Scientist: The target is a Cu-Zn superoxide dismutase from Bacillaceae, possibly one domain of it. What site does our nanobody face?

Colleague: A patch of strands flanked by loops and a helical stretch. All the structures and binding outcomes here are computed rather than measured.

Scientist: The target sequence is: MKYNKFLFLSTLIFVIGGCQLNDKDHPPISQTMENSKFSSDEAQEVVAEVRDPADKKSAQAIMHDIDGNVIGTVAFYQKDKSVLVEGLLQSGLTPGFHGFHIHENGMCDPYDPEGPFASAGGHYNPEDTSHPDHAGDMLPLYALEDGSAYLLAALDRFDAKQLAHENRSVIVHANPDNFANIPERYHSENSKQGGPDEETLKAGDAGGRIACGVIKTNVN

The starting nanobody, numbered sequentially rather than by an antibody scheme, is: QVQLQESGGGLVQAGGSLRLSCAASGRTNLIVYMGWFRQAPGKEREFVATINLFVGLTYYTDSVKGRFTISRDNAKNTVYLQMNSLKPDDTAVYYCAAIQHLPDDLSGPEEYDYWGQGTQVTVSS

Structure prediction before any mutation:
């Protein structure tokens, strides 16, 4: 029951935002709903769970590329039963979808011998599950033609202050996350069975790590 | 850099309406929030309204809810404040402001990176 509310909140927020791209004739839908006979408790509950003006970040990650440049921020706003994740990447992404995950170690070493940001470890996975069901598995980022990306989403798989206390990190990947949705009729060259191979079950075949940020609860 | 230019201020009678505009120029593609503050003589600058330019969500101070509407035209990099049912207490210089980062407090003037010059709104009795 509670998880369905989070899903409805996220979907409704995106739909409302999208529907107001052409607002020359009408106020935003959320404002019209306040002045109409529309009285659905679900719609009012969704609006009330969106970020309040006085909300403070519960945690954030300052995102760095492999060259050490700051390219954006990922903010976490702890709500009663969910976390709002707001991402703003200002540059440095190739256009299209990118895997976007919480990783187990708050260590963003671009010069790790195992590859950039290998120091961050695997996906945050306290429940010992497979991708895309790791607690750290998030919605993908979509980069525009100018290399910027913006995301606002509600998730219920983690606690924002716990992520910072446990010293976790945020990783942006080079390639799209396939969510391990690989039917049995497909197989990789290195898999003896159809469906997702071992690499896909770990990380959704999202590729190399192109940005990393350590999750912290205060300004350093 | 971002530059903000307000327009639409003026003198209006109580109960009347006025529409403010704020046009942004420069590096506008990374503006996350654009909004309005106001300052009456002898008072602190206070938050009025702001809008998230990516998702279109709007936020208002309590004293203007139901009377003021903030809206955007992303094609023109412009934000509007429609002010209806104006009261003498709404008399102030209105400032447009913008944020190019993820803020902690949408109502806090310290969070806003760029400011316009201000436009006077005077509501007569």
């Amino acid at each position: 029951m509670k998880y369905n509310k989070f899903l409805f909140l996220s979907t409704l927020i995106f739909v409302i935002g999208g529907c107001q791209l052409n607002d020359k004739d009408h106020p935003p839908i959320s404002q019209t709903m306040e002045n109409s006979k529309f009285s659905s408790d679900e719609a009012q509950e969704v609006v009330a769970e969106v970020r309040d003006p006085a909300d403070k970040k519960s945690a954030q990650a300052i995102m760095h590329d492999i060259d050490g440049n700051v390219i954006g921020t990922v903010a976490f706003y702890q709500k009663d039963k969910s976390v709002l994740v707001e991402g703003l990447l200002q540059s440095g992404l190739t256009p299209g979808f990118h895997g976007f995950h919480i990783h187990e170690n708050g260590m963003c070493d671009p010069y790790d011998p195992e590859g950039p940001f290998a120091s961050a470890g695997g996906h945050y996975n306290p429940e010992d599950t497979s991708h895309p069901d790791h607690a750290g598995d998030m919605l993908p980022l979509y980069a525009l033609e100018d290399g910027s990306a913006y995301l606002l989403a509600a998730l219920d798989r983690f606690d924002a202050k716990q992520l910072a206390h446990e010293n976790r990190s945020v990783i942006v990947h080079a390639n799209p996350d396939n969510f391990a949705n690989i039917p049995e009729r497909y197989h990789s060259e290195n898999s003896k069975q159809g469906g997702p191979d071992e690499e896909t079950l770990k990380a959704g075949d999202a590729g190399g790590r192109i940005a990393c940020g350590v999750i912290k609860t205060n300004v350093n | 850099q971002v530059q903000l230019q307000e327009s639409g201020g003026g003198l209006v009678q109580a109960g009347g309406s006025l529409r403010l505009s704020c046009a942004a120029s420069g590096r506008t593609n990374l503006i996350v929030y654009m909004g309005w503050f106001r300052q009456a003589p002898g008072k602190e600058r206070e938050f009025v309204a702001t809008i998230n330019l990516f998702v279109g969500l709007t936020y208002y101070t309590d004293s203007v809810k139901g009377r003021f509407t903030i809206s955007r035209d992303n094609a023109k990099n412009t934000v509007y404040l429609q002010m209806n049912s104006l009261k003498p207490d709404d008399t102030a210089v209105y400032y447009c402001a913008a944020i190019q980062h993820l803020p902690d407090d949408l109502s806090g003037p310290e969070e806003y990176d760029y400011w316009g010059q201000g436009t006077q709104v005077t509501v007569s009795s």

What does D104G+D105N do in the binder's CDR3?

Colleague: D104 lies against target K56 and K57, with a salt bridge and hydrogen bond to K57 and a backbone bond to R51. D105 grazes that loop. Computed binding goes up, making this the running best. G104 keeps only the R51 bond, N105 bonds backbone to backbone with target D55, and binder L102 gains target V74 and A75, though binder Q100 loses target Q90. Better seating of CDR3 may outweigh the lost salt bridge.

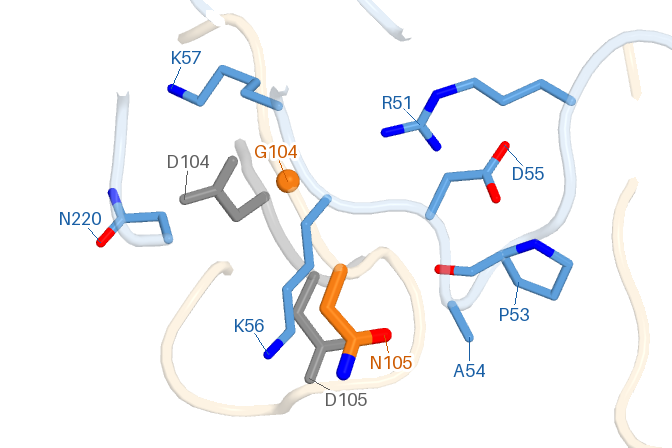
D104G+D105N near target R51, D55, K56 and K57, with old side chains gray, new ones orange and target residues blue. Only one of the repeated predictions is pictured each time, with dashes for its possible hydrogen bonds; the text follows the consensus of the predictions, so the two can differ.

Scientist: What about F54R+Y59K in CDR2?

Colleague: F54 rests on target L88 and Y150, and Y59 on R51 and P53. The calculation strongly disfavors this design and gives no reliable pose. Trading two rings for positive charges probably sacrifices packing.

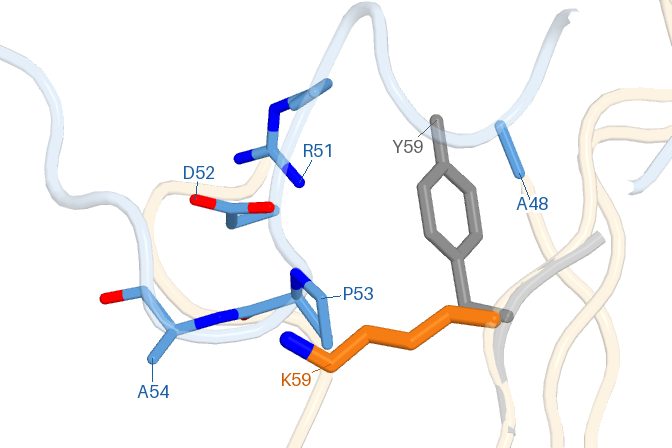
Y59K, laid onto the earlier pose, near target R51 and P53.

Scientist: And L102H+S107D in CDR3?

Colleague: L102 nestles among target T73, V74, A75, E86, G87 and L88, its backbone bonding to K57. S107 brushes target P53. Computed binding drops sharply, and the placement is uncertain. Histidine may be too polar for that patch, though aspartate could contribute.

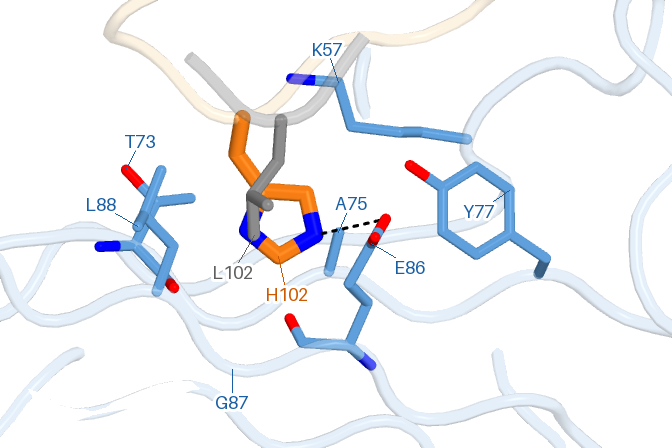
L102H among target T73, A75, E86 and L88.

Scientist: How does V32A+Y59F fare?

Colleague: V32, in CDR1, skims target E86, L88 and Y150, while Y59 lies on R51 and P53. This is a poorer predicted binder than the running best. A32 skims only L88, F59 keeps both partners, and binder L102 loses target V74. The smaller side chain or missing hydroxyl may loosen the fit.

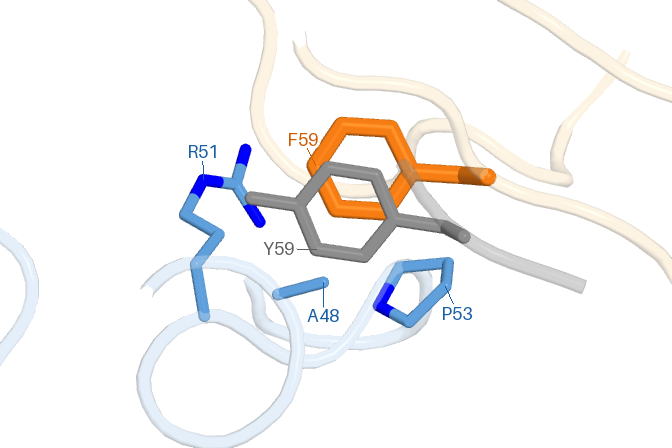
Y59F beside target A48, R51 and P53.

Scientist: What happens with L30M+Y33R in CDR1?

Colleague: L30 leans on target Q90, and Y33 lightly contacts R51 and E86. The pair is predicted to destabilize the complex greatly, leaving no dependable pose. Repulsion between the new arginine and target R51 is one possibility.

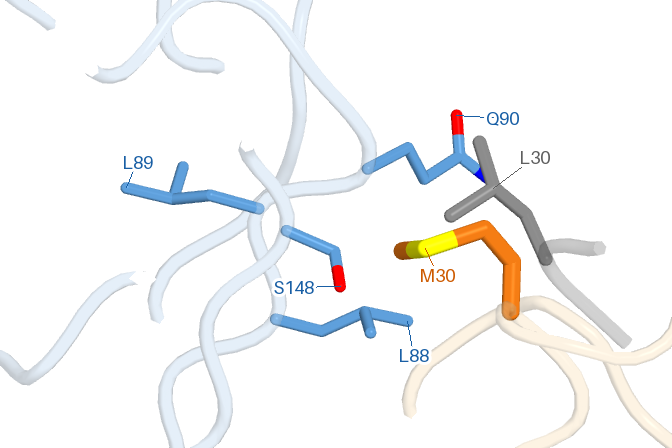
L30M near target L88 and Q90.

Scientist: And Y33Q+L106F?

Colleague: Y33 has those light contacts, while L106 sits against target R51 and P53 and bonds to the P53 backbone. Computed binding falls steeply, with no trustworthy structure. Phenylalanine might crowd the loop, or the tyrosine ring might be missed.

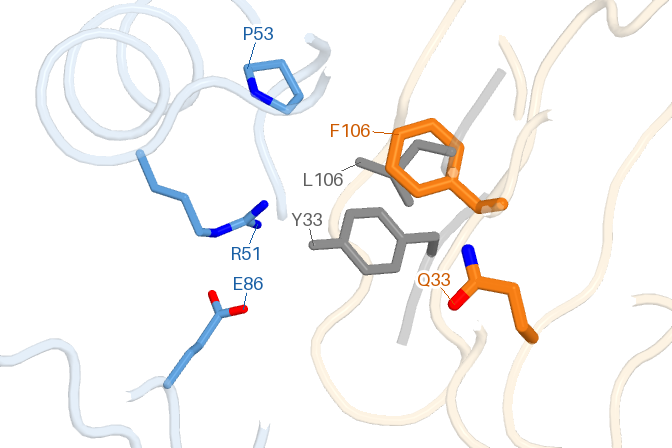
Y33Q+L106F beside target R51, P53 and E86.

Scientist: What of Y33T+N105G?

Colleague: Y33 grazes target R51 and E86, and N105 makes the backbone bond to D55. The design is heavily disfavored by the calculation, and its contacts are unresolved. Threonine removes a ring, and glycine may make CDR3 too flexible.

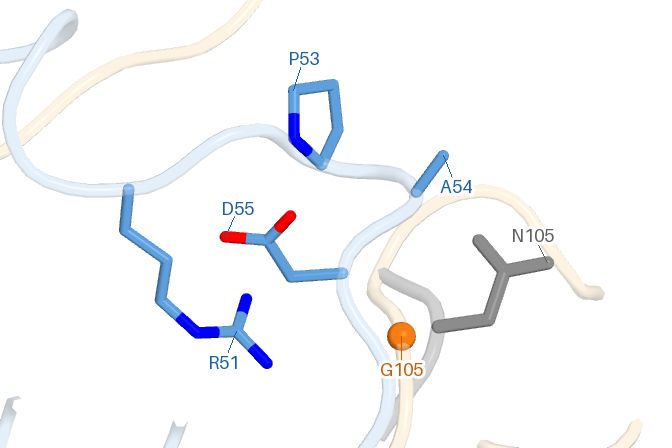
N105G, laid onto the earlier pose, near target A54 and D55.

Scientist: How about L102W+G104S?

Colleague: L102 occupies the strand patch, and the G104 backbone bonds to target R51. This is a far poorer predicted binder, without a convincing placement. Tryptophan may be too bulky, although serine's share is unknown.

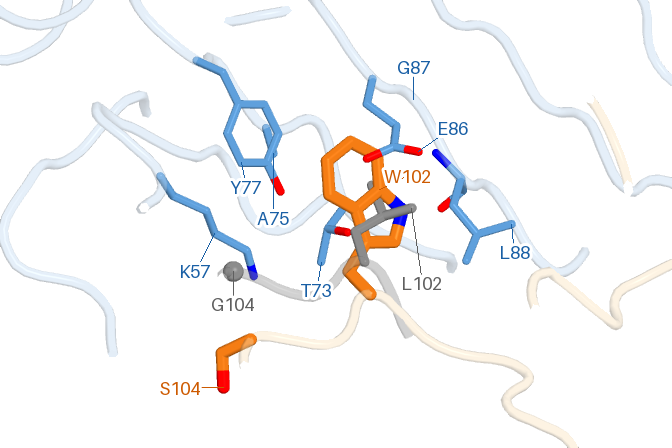
L102W+G104S near target K57, T73, Y77 and L88.

Scientist: What does L102D+S107I give?

Colleague: L102 covers that same patch, and S107 just reaches target P53. Computed binding goes far down, and the pose shifts. D102 forms a salt bridge with target K57, and I107 meets P53 and A54. Contacts appear elsewhere, but binder F54 loses target L88 and binder N105 loses target D55. The charge pair apparently cannot repay the lost leucine packing.

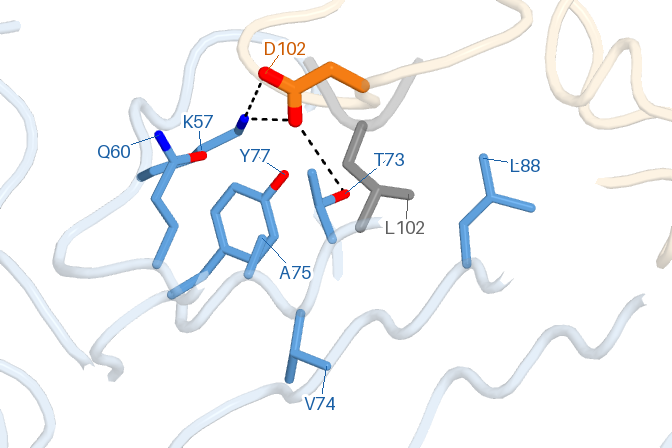
L102D near target K57, T73, A75 and L88.

Scientist: And G56R+L102Y?

Colleague: G56, in CDR2, has no lasting target contact, while L102 sits on the strands. The calculation strongly disfavors the pair and cannot place it reliably. Either larger side chain could cause crowding.

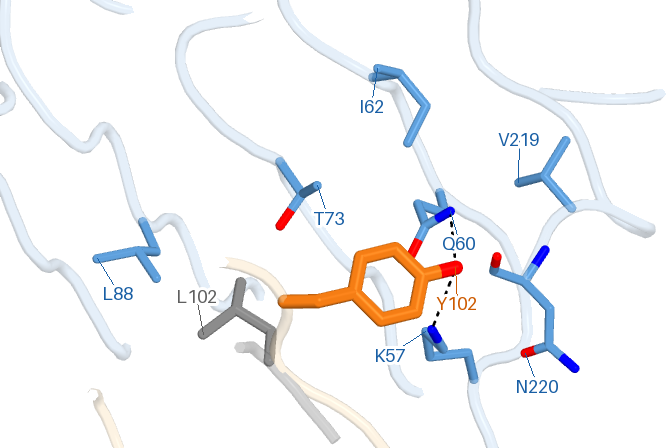
L102Y near target K57, T73 and L88.

Scientist: What comes of Y59S+P103V?

Colleague: Y59 rests on target R51 and P53, and the P103 backbone bonds to R51 and Y77. These replacements are predicted to destabilize the complex severely. V103 keeps both bonds, and S59 touches P53 and bonds to the R51 backbone, but binder L102 loses target V74 and A75. Proline's rigidity or tyrosine's broad surface may help seat the binder.

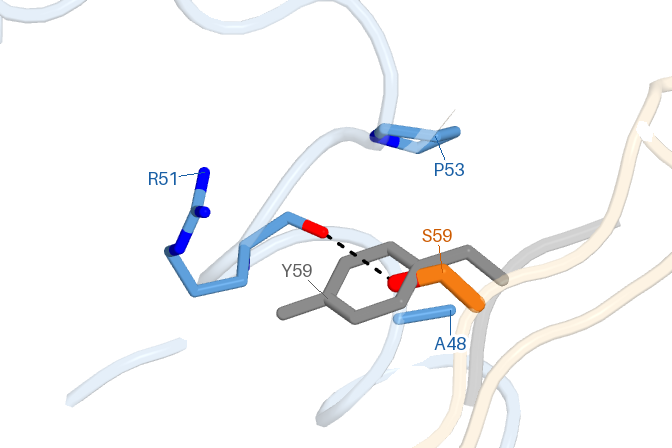
Y59S beside target A48, R51 and P53.

Scientist: How does L57R+N105G compare?

Colleague: L57, in CDR2, touches target V47 on the helix, and N105 bonds to D55. It is a much poorer predicted binder, with an uncertain pose. A charge beside valine may fit badly, and glycine may again loosen CDR3.

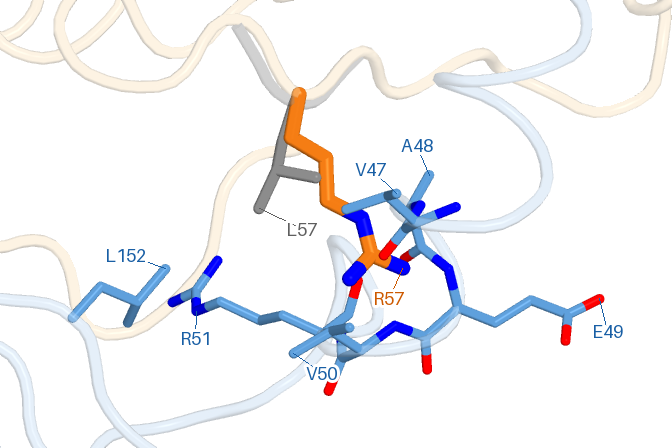
L57R, laid onto the earlier pose, near target V47, V50 and L152.

Scientist: What about L57I+S107N?

Colleague: L57 contacts target V47, and S107 brushes P53. The calculation favors this design, which becomes the running best. I57 reaches both V47 and V50, while N107 lies against P53 and A54 and bonds backbone to backbone with P53. Either closer fit could explain the gain.

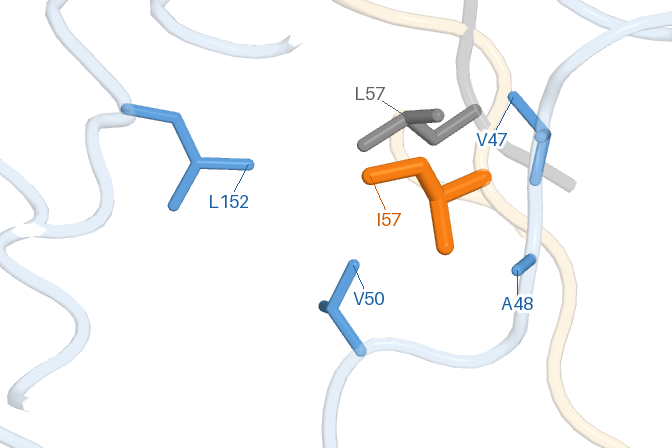
L57I beside target V47, V50 and L152.

Scientist: And Y33N+N52D?

Colleague: In the running best, Y33 hydrogen-bonds to target E86, and N52 to E86 and Y150. Computed binding plunges, and no reliable pose emerges. Aspartate probably repels E86, and the shorter asparagine at 33 may not reach it.

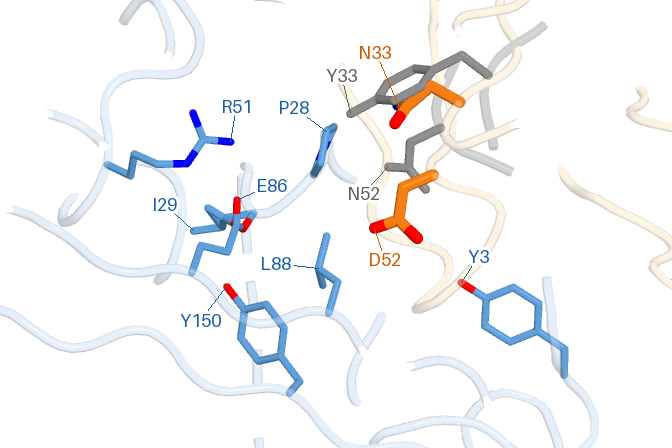
Y33N+N52D near target R51, E86 and Y150.

Scientist: What does L53Q+G104L do?

Colleague: L53, in CDR2, has no steady partner, and G104 offers only its backbone bond to target R51. The pair is predicted to stabilize the complex and is carried forward. Q53 also lacks steady contact, while L104 lies along target K56 and bonds to the K57 backbone. The pose shifts: binder Y33 gains a bond to target R51, and binder T58 one to target Q44. Binder N52, I57 and N105 lose their links to target E86, V50 and D55, respectively. Leucine against lysine's hydrocarbon stem may help, but its effect is not isolated.

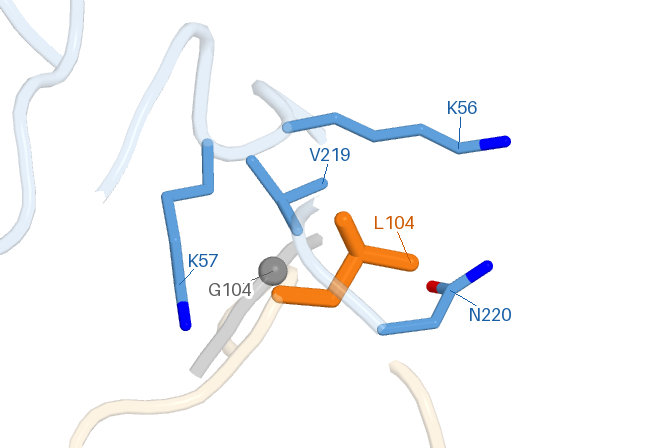
G104L beside target K56 and K57.

Scientist: Which design is best overall?

Colleague: The one carrying L53Q+L57I+D104L+D105N+S107N, a far better predicted binder than the start, with a confidently modelled interface. Its sequence is: QVQLQESGGGLVQAGGSLRLSCAASGRTNLIVYMGWFRQAPGKEREFVATINQFVGITYYTDSVKGRFTISRDNAKNTVYLQMNSLKPDDTAVYYCAAIQHLPLNLNGPEEYDYWGQGTQVTVSS

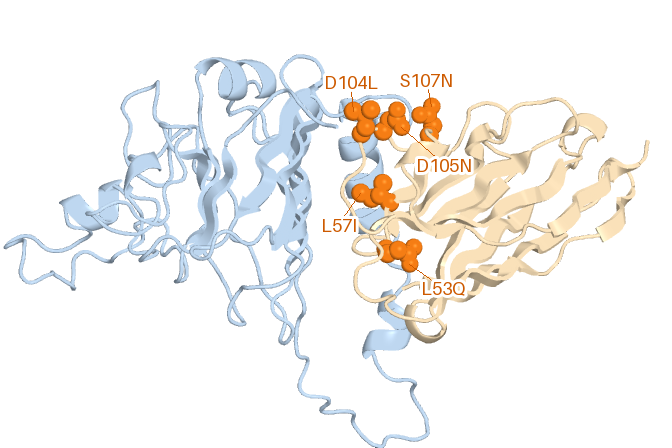
The whole final complex, with the target pale blue, the binder pale orange and side chains that differ from the start as orange spheres.

Scientist: So what does this target want from a binder?

Colleague: The predictions favor leucine at binder 102, on the strands around target A75 and L88. Binder P103, L104, L106 and N107 add backbone bonds, and the last three also fit against the target loop from R51 to K57. Position 104 does not appear to need its salt bridge.

Around that core, they favor binder F54 on target L88 and Y150, Y59 on target R51, and a branched hydrophobic side chain at 57 on target V47. Binder Y33 and N52 supply neutral hydrogen bonding near target E86 and Y150.

Replacements come in pairs, so individual blame is tentative. Still, the predictions argue against charged or aromatic residues at 102, glycine at 105, losing either tyrosine at 33 or 59, and new charges on the contact face of CDR2.